# Mutating a minibinder against the chromophore lyase CpcT/CpeT

The target was the chromophore lyase CpcT/CpeT from Aeromonas.

Target sequence: MGCGQVWGNPLPPLMGWLNGDFSSRTQAEEDRRFEAAELHARTIWPHEGPGYWLYLEQSLVARPAHPFRQRIFHLTDAGRGELLMVEYTMPKATDFAGAWRDPAKLRTLTPEQLSRRAGCELRLRRLPSGHYEGRNEIGRCPTNFAGADTLVQYIWIGPEHIRLLDRAYDQQGTLRWGSPGEGYVYLRVTP

Starting binder: MTADELLDILYEAMADESDGYAGIIALYRILKENEEKYLEILEAFEEAAKEEDIDIEDKGSLAKLYKENPSFREAIEKLIEEEMKK

Here is the predicted structure of the unmutated complex.
């Protein structure tokens, strides 16, 4: 990695690190600004190319099976060492709660039924360390939640963790809301 | 209606919005730590349900009511924003 002589496709290793079960419990035990949460991510739709599809479900540890976020992401190789990660929402998302344990729940859902979150695409790069980092384009991801105008999202991915950081700004550029500190750290959970 | 049921209603109302998930975490913290604000929110839901003749046990209809009532939604979002700034 980082040699510059021969570039391997960076997408398959990323999908291997994203696939799994993760928890912010350790972070929450050490810092009261963070809640203990679970993140479950699974590659889905293996025959729906190009690229890979990922189902993501997050819930509070205290409220198992009651997610606070459900998304589908489409990840593709954007060339030159960059990866594109596109965010989608699904209709009646709560019908799919638990799909990370029961993939059959997603069999009635197709990519055509999803709603793309335009402007919010994350562009990722593999770092010299071998980890991945990404961000959406500043100023392009709209939001109207709680007085904000735009949302900036950062993601970092290594073999044992996923870090997620949100920062939302109003039209004057004032931070209105976001993740505490440097964002939620979801550590991989061993079965 | 329990705090868990209220959170489920609000998530259902927000589930197709990409950013509302941050609000659900903040609301959970409010409901866990501030009984007065919890009761205030619950009363607002009960009053809105009564005005619209919606069964308080019909969580889907309550989620739709919340989603379609801008002033009610704005009031809740203000409380959420205050908690997210802590």
């Amino acid at each position: 990695m980082g040699c510059g002589q021969v570039w391997g496709n960076p997408l398959p290793p990323l999908m291997g690190w994203l696939n799994g079960d993760f928890s912010s419990r350790t972070q929450a035990e050490e810092d009261r600004r963070f809640e203990a949460a679970e993140l479950h991510a699974r590659t889905i739709w293996p025959h729906e190319g190009p690229g890979y599809w990922l189902y993501l479900e997050q819930s509070l540890v205290a409220r198992p099976a009651h997610p606070f976020r459900q998304r589908i992401f489409h990840l593709t190789d954007a060339g030159r060492g960059e990866l594109l990660m596109v965010e989608y929402t699904m209709p009646k998302a709560t019908d799919f709660a638990g799909a990370w344990r029961d993939p059959a729940k997603l069999r009635t859902l197709t990519p055509e039924q999803l709603s793309r979150r335009a402007g919010c695409e994350l562009r990722l790069r593999r770092l010299p360390s071998g980890h991945y980092e990404g961000r959406n384009e500043i100023g392009r991801c709209p939001t109207n939640f709680a007085g904000a105008d735009t949302l900036v999202q950062y993601i970092w991915i290594g073999p044992e963790h996923i870090r997620l950081l949100d920062r939302a700004y109003d039209q004057q550029g004032t931070l209105r809301w976001g993740s505490p500190g440097e964002g939620y750290v979801y550590l991989r959970v061993t079965p | 209606m329990t705090a868990d049921e209220l959170l489920d209603i609000l998530y259902e109302a927000m589930a197709d919005e990409s950013d509302g998930y941050a609000g659900i975490i903040a609301l959970y913290r409010i409901l866990k730590e501030n009984e007065e604000k919890y009761l205030e929110i619950l009363e607002a839901f009960e009053e809105a349900a009564k005005e619209e003749d919606i069964d308080i046990e019909d969580k889907g209809s309550l989620a739709k009511l919340y989603k379609e009532n801008p002033s009610f939604r704005e009031a809740i979002e203000k409380l959420i924003e205050e908690e997210m700034k802590k």

Every structure and every effect on binding described here was predicted computationally, and none was measured.

## E to I at position 17, G to S at 23, K to N at 85

Against the starting design, the first template, this variant's predicted binding was judged far worse. The binder's E17 had made a backbone hydrogen bond to target R71, whereas I17 only grazed target N144 and F145. S23 settled against target F145 and N85 bonded to the backbone of target R176, but binder Y11 lost contact with target R69 and the Q70 backbone. The losses probably outweighed the gains, though no single mutation could be blamed.

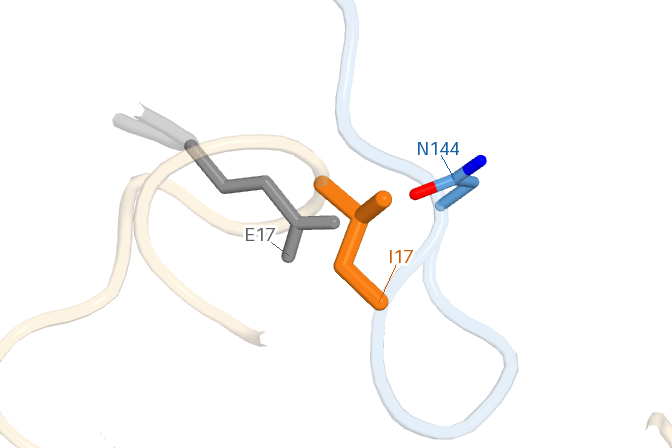
E to I at position 17 near target N144, with the old side chain gray, the new one orange and the target blue. Dashes in these pictures mark polar contacts in a single prediction; the text follows the consensus of the predictions, so the two can differ.

## G to A at position 20

In predicted binding, this mutation was neither a gain nor a loss. Alanine added a methyl group to the binder's second helix but, like glycine, only brushed target F145. Binder M84 also came to rest on that ring, without evident benefit.

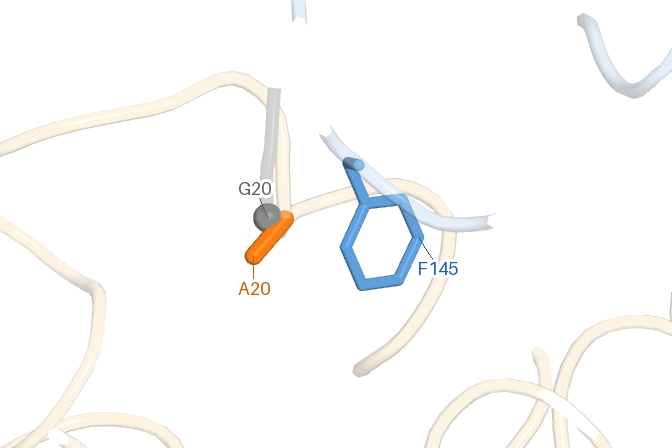
G to A at position 20, beside target F145.

## E to Y at position 77

This mutation in the fifth helix was expected to weaken binding. Tyrosine kept the glutamate's packing against target F145 and A146 but dropped its hydrogen bond to the A146 backbone. Binder Y11 also let go of target R69 and Q70, so the cost may have been partly indirect.

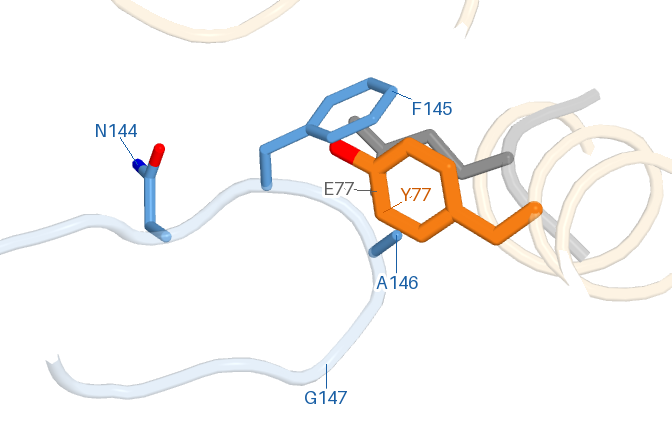
E to Y at position 77, with target N144 through G147.

## S to P at position 18, A to P at 22, I to L at 56

Compared with the template, this variant was predicted to bind better, and it became the new template. In the binder's loop, P18 gave up serine's contacts with target R117 but kept the backbone hydrogen bond to target R71, which also gained a salt bridge from binder D19. P22 reached target F145 while retaining alanine's contact with target W177. L56 made no lasting contact.

Proline restricts the backbone, so it may have steadied the loop and the start of the second helix, offsetting lost bonds to target R63 and H66.

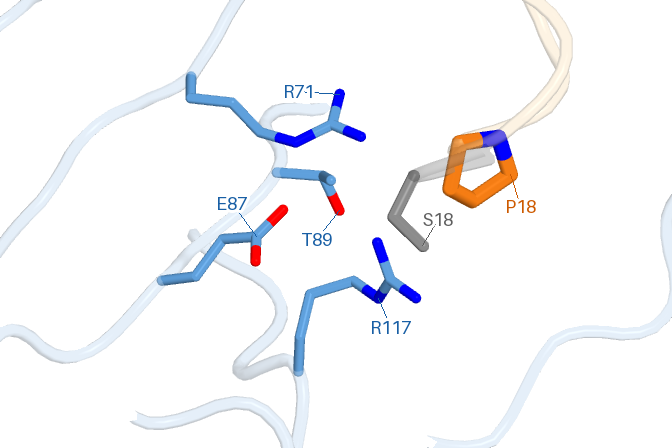
S to P at position 18, with target R71, E87, T89 and R117.

## Y to W at position 21

For modelled binding, the larger ring was neither an advance nor a setback. Both side chains lay against target F68, R69, D166 and W177, although tryptophan lacked tyrosine's hydrogen bonds to R69 and D166. Aromatic packing seemed to matter more here than those bonds.

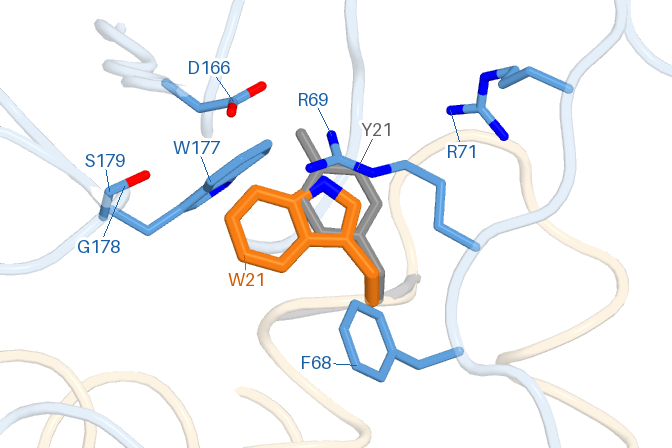
Y to W at position 21, among target F68, R69, D166 and W177.

## Y to T at position 11

The prediction was that this mutation left binding about the same. From the first helix, Y11 had leaned on target H66, P67 and T94 and bonded to the P67 backbone. Threonine merely skimmed target R63 and H66, suggesting that the tyrosine contributed less than its contacts implied.

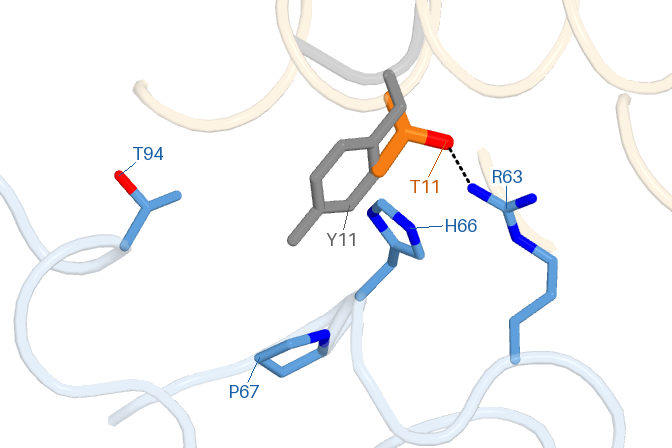
Y to T at position 11, with target R63, H66, P67 and T94.

## P to S at position 18, P to A at 22

Set against the template, this double reversion was computed to bind worse. S18 regained packing against target R117, but A22 no longer reached target F145, and binder D19 lost its salt bridge to target R71. Since L56 stayed in place, the result pointed to one or both prolines as the source of the earlier gain.

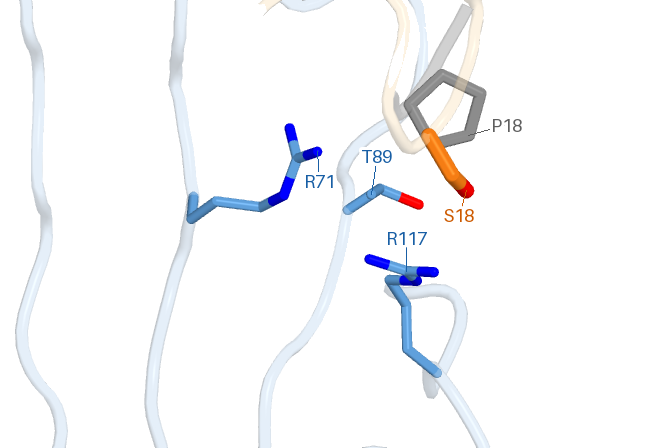
P to S at position 18, with target R71, T89 and R117.

## E to D at position 12, Y to P at 21, E to K at 81

In predicted binding, this variant was a large step backward. P21 still touched target F68 and R69 but lost the tyrosine's hydrogen bonds and its packing against target D166 and W177. K81 replaced a salt bridge to target R176 with two positive charges close together, while D12 hardly met target T94. Both the missing ring and the repulsion were plausible causes.

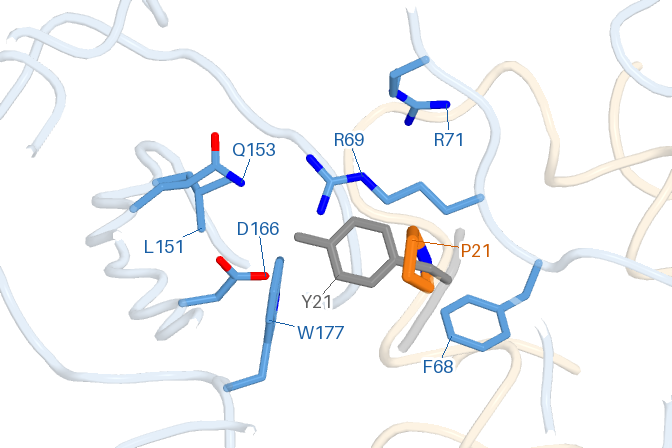
Y to P at position 21, among target F68, R69, D166 and W177.

## G to Q at position 20

Glutamine here was expected to weaken binding. It engaged target F145 no more than glycine had, while binder Y21 slipped off target W177 and binder P22 off F145. The longer polar side chain may have disturbed its neighbours.

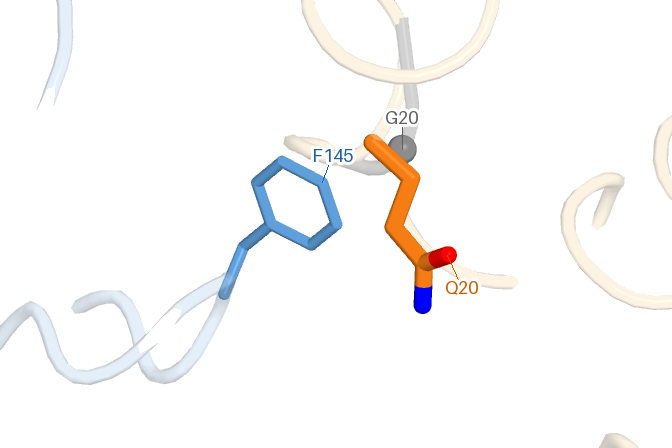
G to Q at position 20, beside target F145.

## I to L at position 24, E to K at 33

This variant's predicted binding was judged better than the template's, and both mutations were carried forward. In the second helix, E33 had placed a negative charge near target E35, and lysine turned that repulsion into a salt bridge. L24 rested on target F68, as isoleucine had. The charge reversal was the likelier explanation, although neither mutation was tried alone.

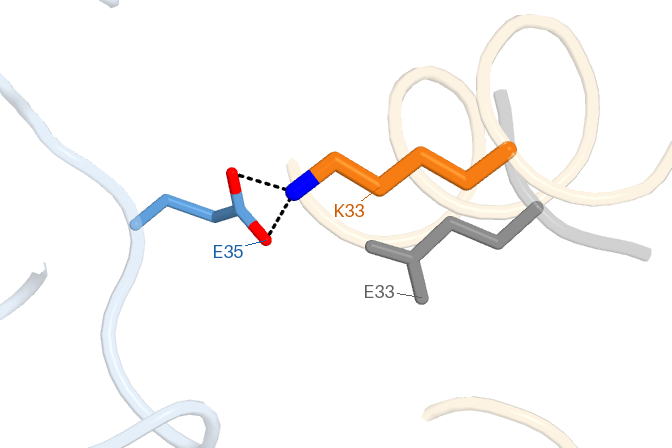
E to K at position 33, beside target E35.

## D to N at positions 8 and 19, Y to W at 21

In terms of computed binding, this combination fell behind the template. The neutral asparagines made hydrogen bonds where the aspartates had made salt bridges, N8 to target R63 and N19 to target R71 and R117. W21 exchanged target W177 for Y184. Because that tryptophan had been tolerated on an earlier template, suspicion fell mainly on the lost negative charges.

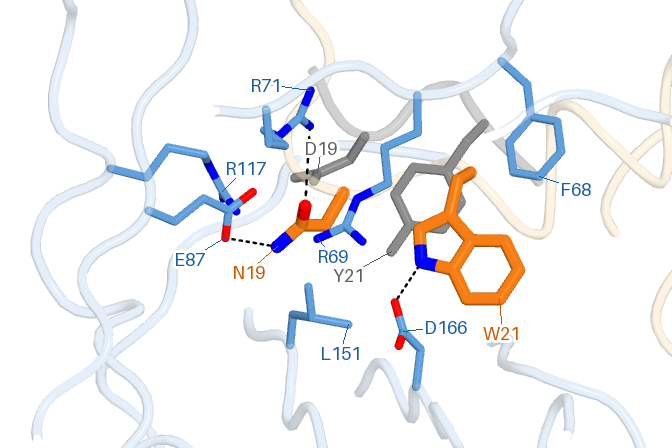
D to N at position 19 and Y to W at 21, with target F68, R69, R71, R117 and D166.

## M to L at position 84

This mutation in the fifth helix was expected to leave binding essentially unchanged. Methionine had spanned target F145 and W177, while the shorter, branched leucine met only W177. That hydrophobic contact may have sufficed, or binder Y11's renewed contacts with target P67 and T94 may have compensated.

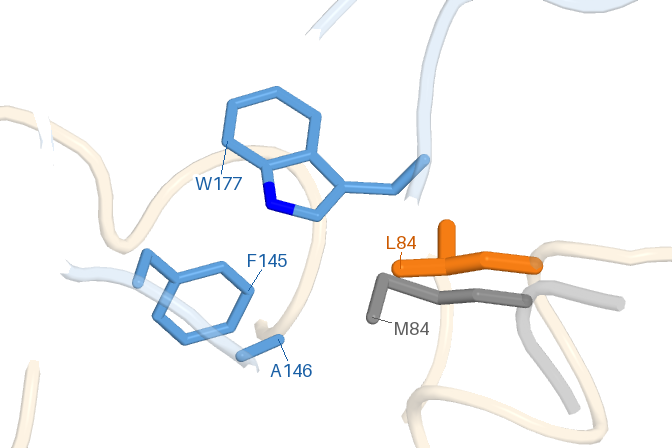
M to L at position 84, with target F145, A146 and W177.

## G to L at position 20, P to W at 22, Y to K at 28

Next to the template, this variant was predicted to bind far worse. L20 pressed against target F145, while W22 left that ring and spread across target D166, W177, S179 and Y184. K28 formed a salt bridge with target E35 but lost the tyrosine's packing against target A62 and R63. Binder D19 also lost its bridge to target R71. Crowding near the loop, removal of the Y28 ring or both could have been responsible.

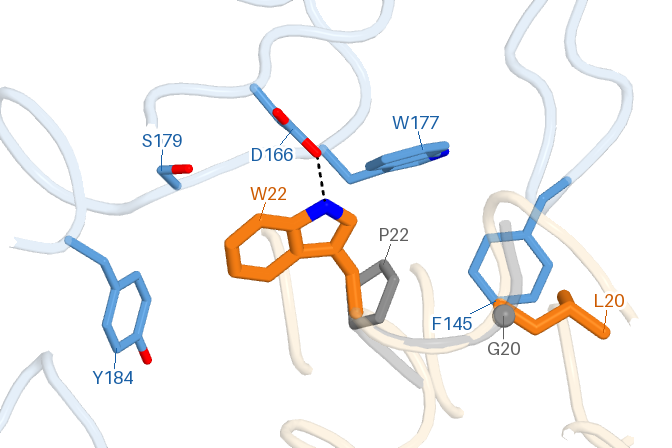
P to W at position 22 and G to L at 20, with target F145, D166, W177, S179 and Y184.

## D to W at position 19

For predicted binding, this was a step backward. The binder's aspartate had formed salt bridges with target R71 and R117 and a hydrogen bond with target T143. Tryptophan offered only packing against target F145 and W177, and binder P18 lost its backbone bond to R71. Extra hydrophobic surface apparently could not replace that polar network.

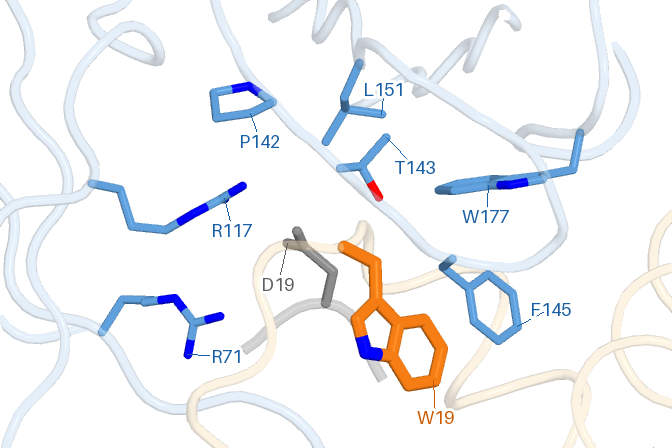
D to W at position 19, with target R71, R117, T143, F145 and W177.

## D to E at position 19, Y to T at 21, I to L at 80

These mutations were expected to weaken binding, and the binder shifted on the target. E19 kept the negative charge but lay against target F145 instead of pairing with the arginines. T21 was left with packing against target F68 and a backbone bond to target D166, while L80 gained firmer contact with F145. Side-chain length may have mattered at position 19, but losing the ring at 21 could also have explained the result.

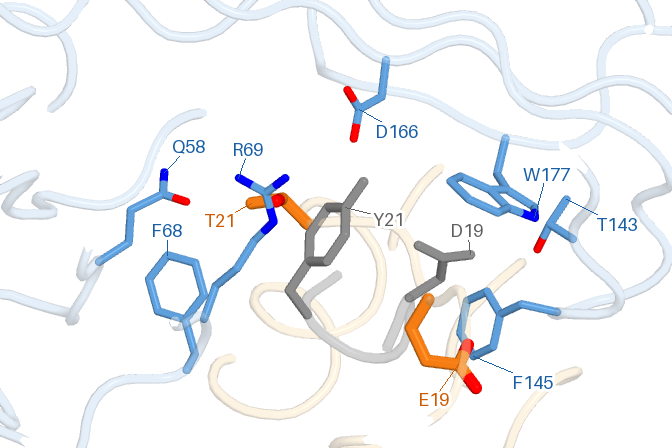
Y to T at position 21 and D to E at 19, with target F68, R69, T143, F145 and D166.

## G to A at position 20, on the updated template

This time the variant's predicted binding was judged better, and it became the template. Alanine's methyl group sat against target F145, which glycine had only brushed. The same mutation had made no clear difference in the starting design, so the intervening changes may have positioned it to reach the ring.

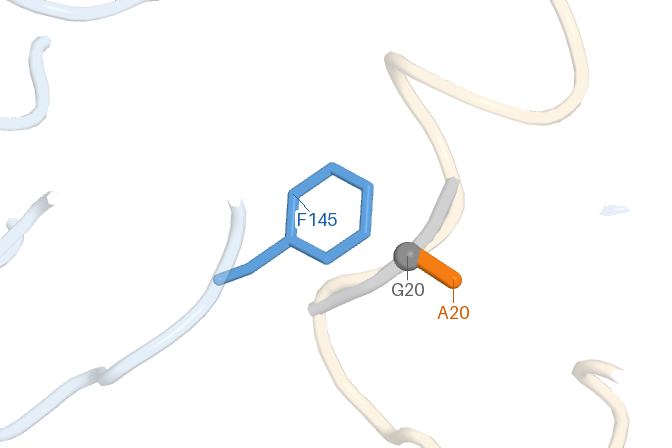
G to A at position 20, next to target F145.

## What the target wanted from a binder

That last variant was the best overall, with far better predicted binding than the start. It carried the new residues P18, A20, P22, L24, K33 and L56.

Final binder: MTADELLDILYEAMADEPDAYPGLIALYRILKKNEEKYLEILEAFEEAAKEEDIDLEDKGSLAKLYKENPSFREAIEKLIEEEMKK

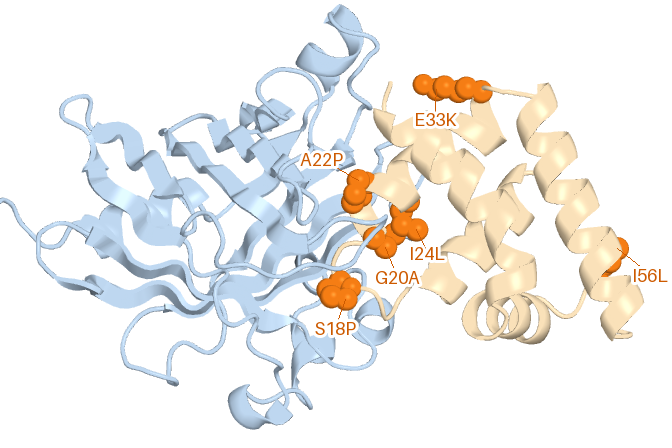
The final complex, with the target pale blue, the binder pale orange and side chains that differ from the start as orange spheres.

The predictions favored complementary charges: a short acidic side chain at binder position 19 for target R71 and R117, and probably a positive one at 33, joining binder R29 at target E35. Binder D8 likewise paired with target R63, though its value was never isolated.

They also favored an aromatic ring at binder position 21 against target F68 and R69, proline at one or both of positions 18 and 22, and, in the final setting, a small alanine at 20 against target F145. Hydrophobic binder residues completed the interface, with L24 and I25 on target F68, Y28 on target L60, A62 and R63, and M84 on target F145 and W177. Binder positions 11 and 84 tolerated the replacements tried.

The predictions argued against tryptophan at binder position 19, glutamine at 20 and tyrosine at 77. With less certainty, since the mutations came in groups, they also discouraged removing the rings at 21 and 28, adding bulk at 20 and 22, and placing a positive charge beside target R176.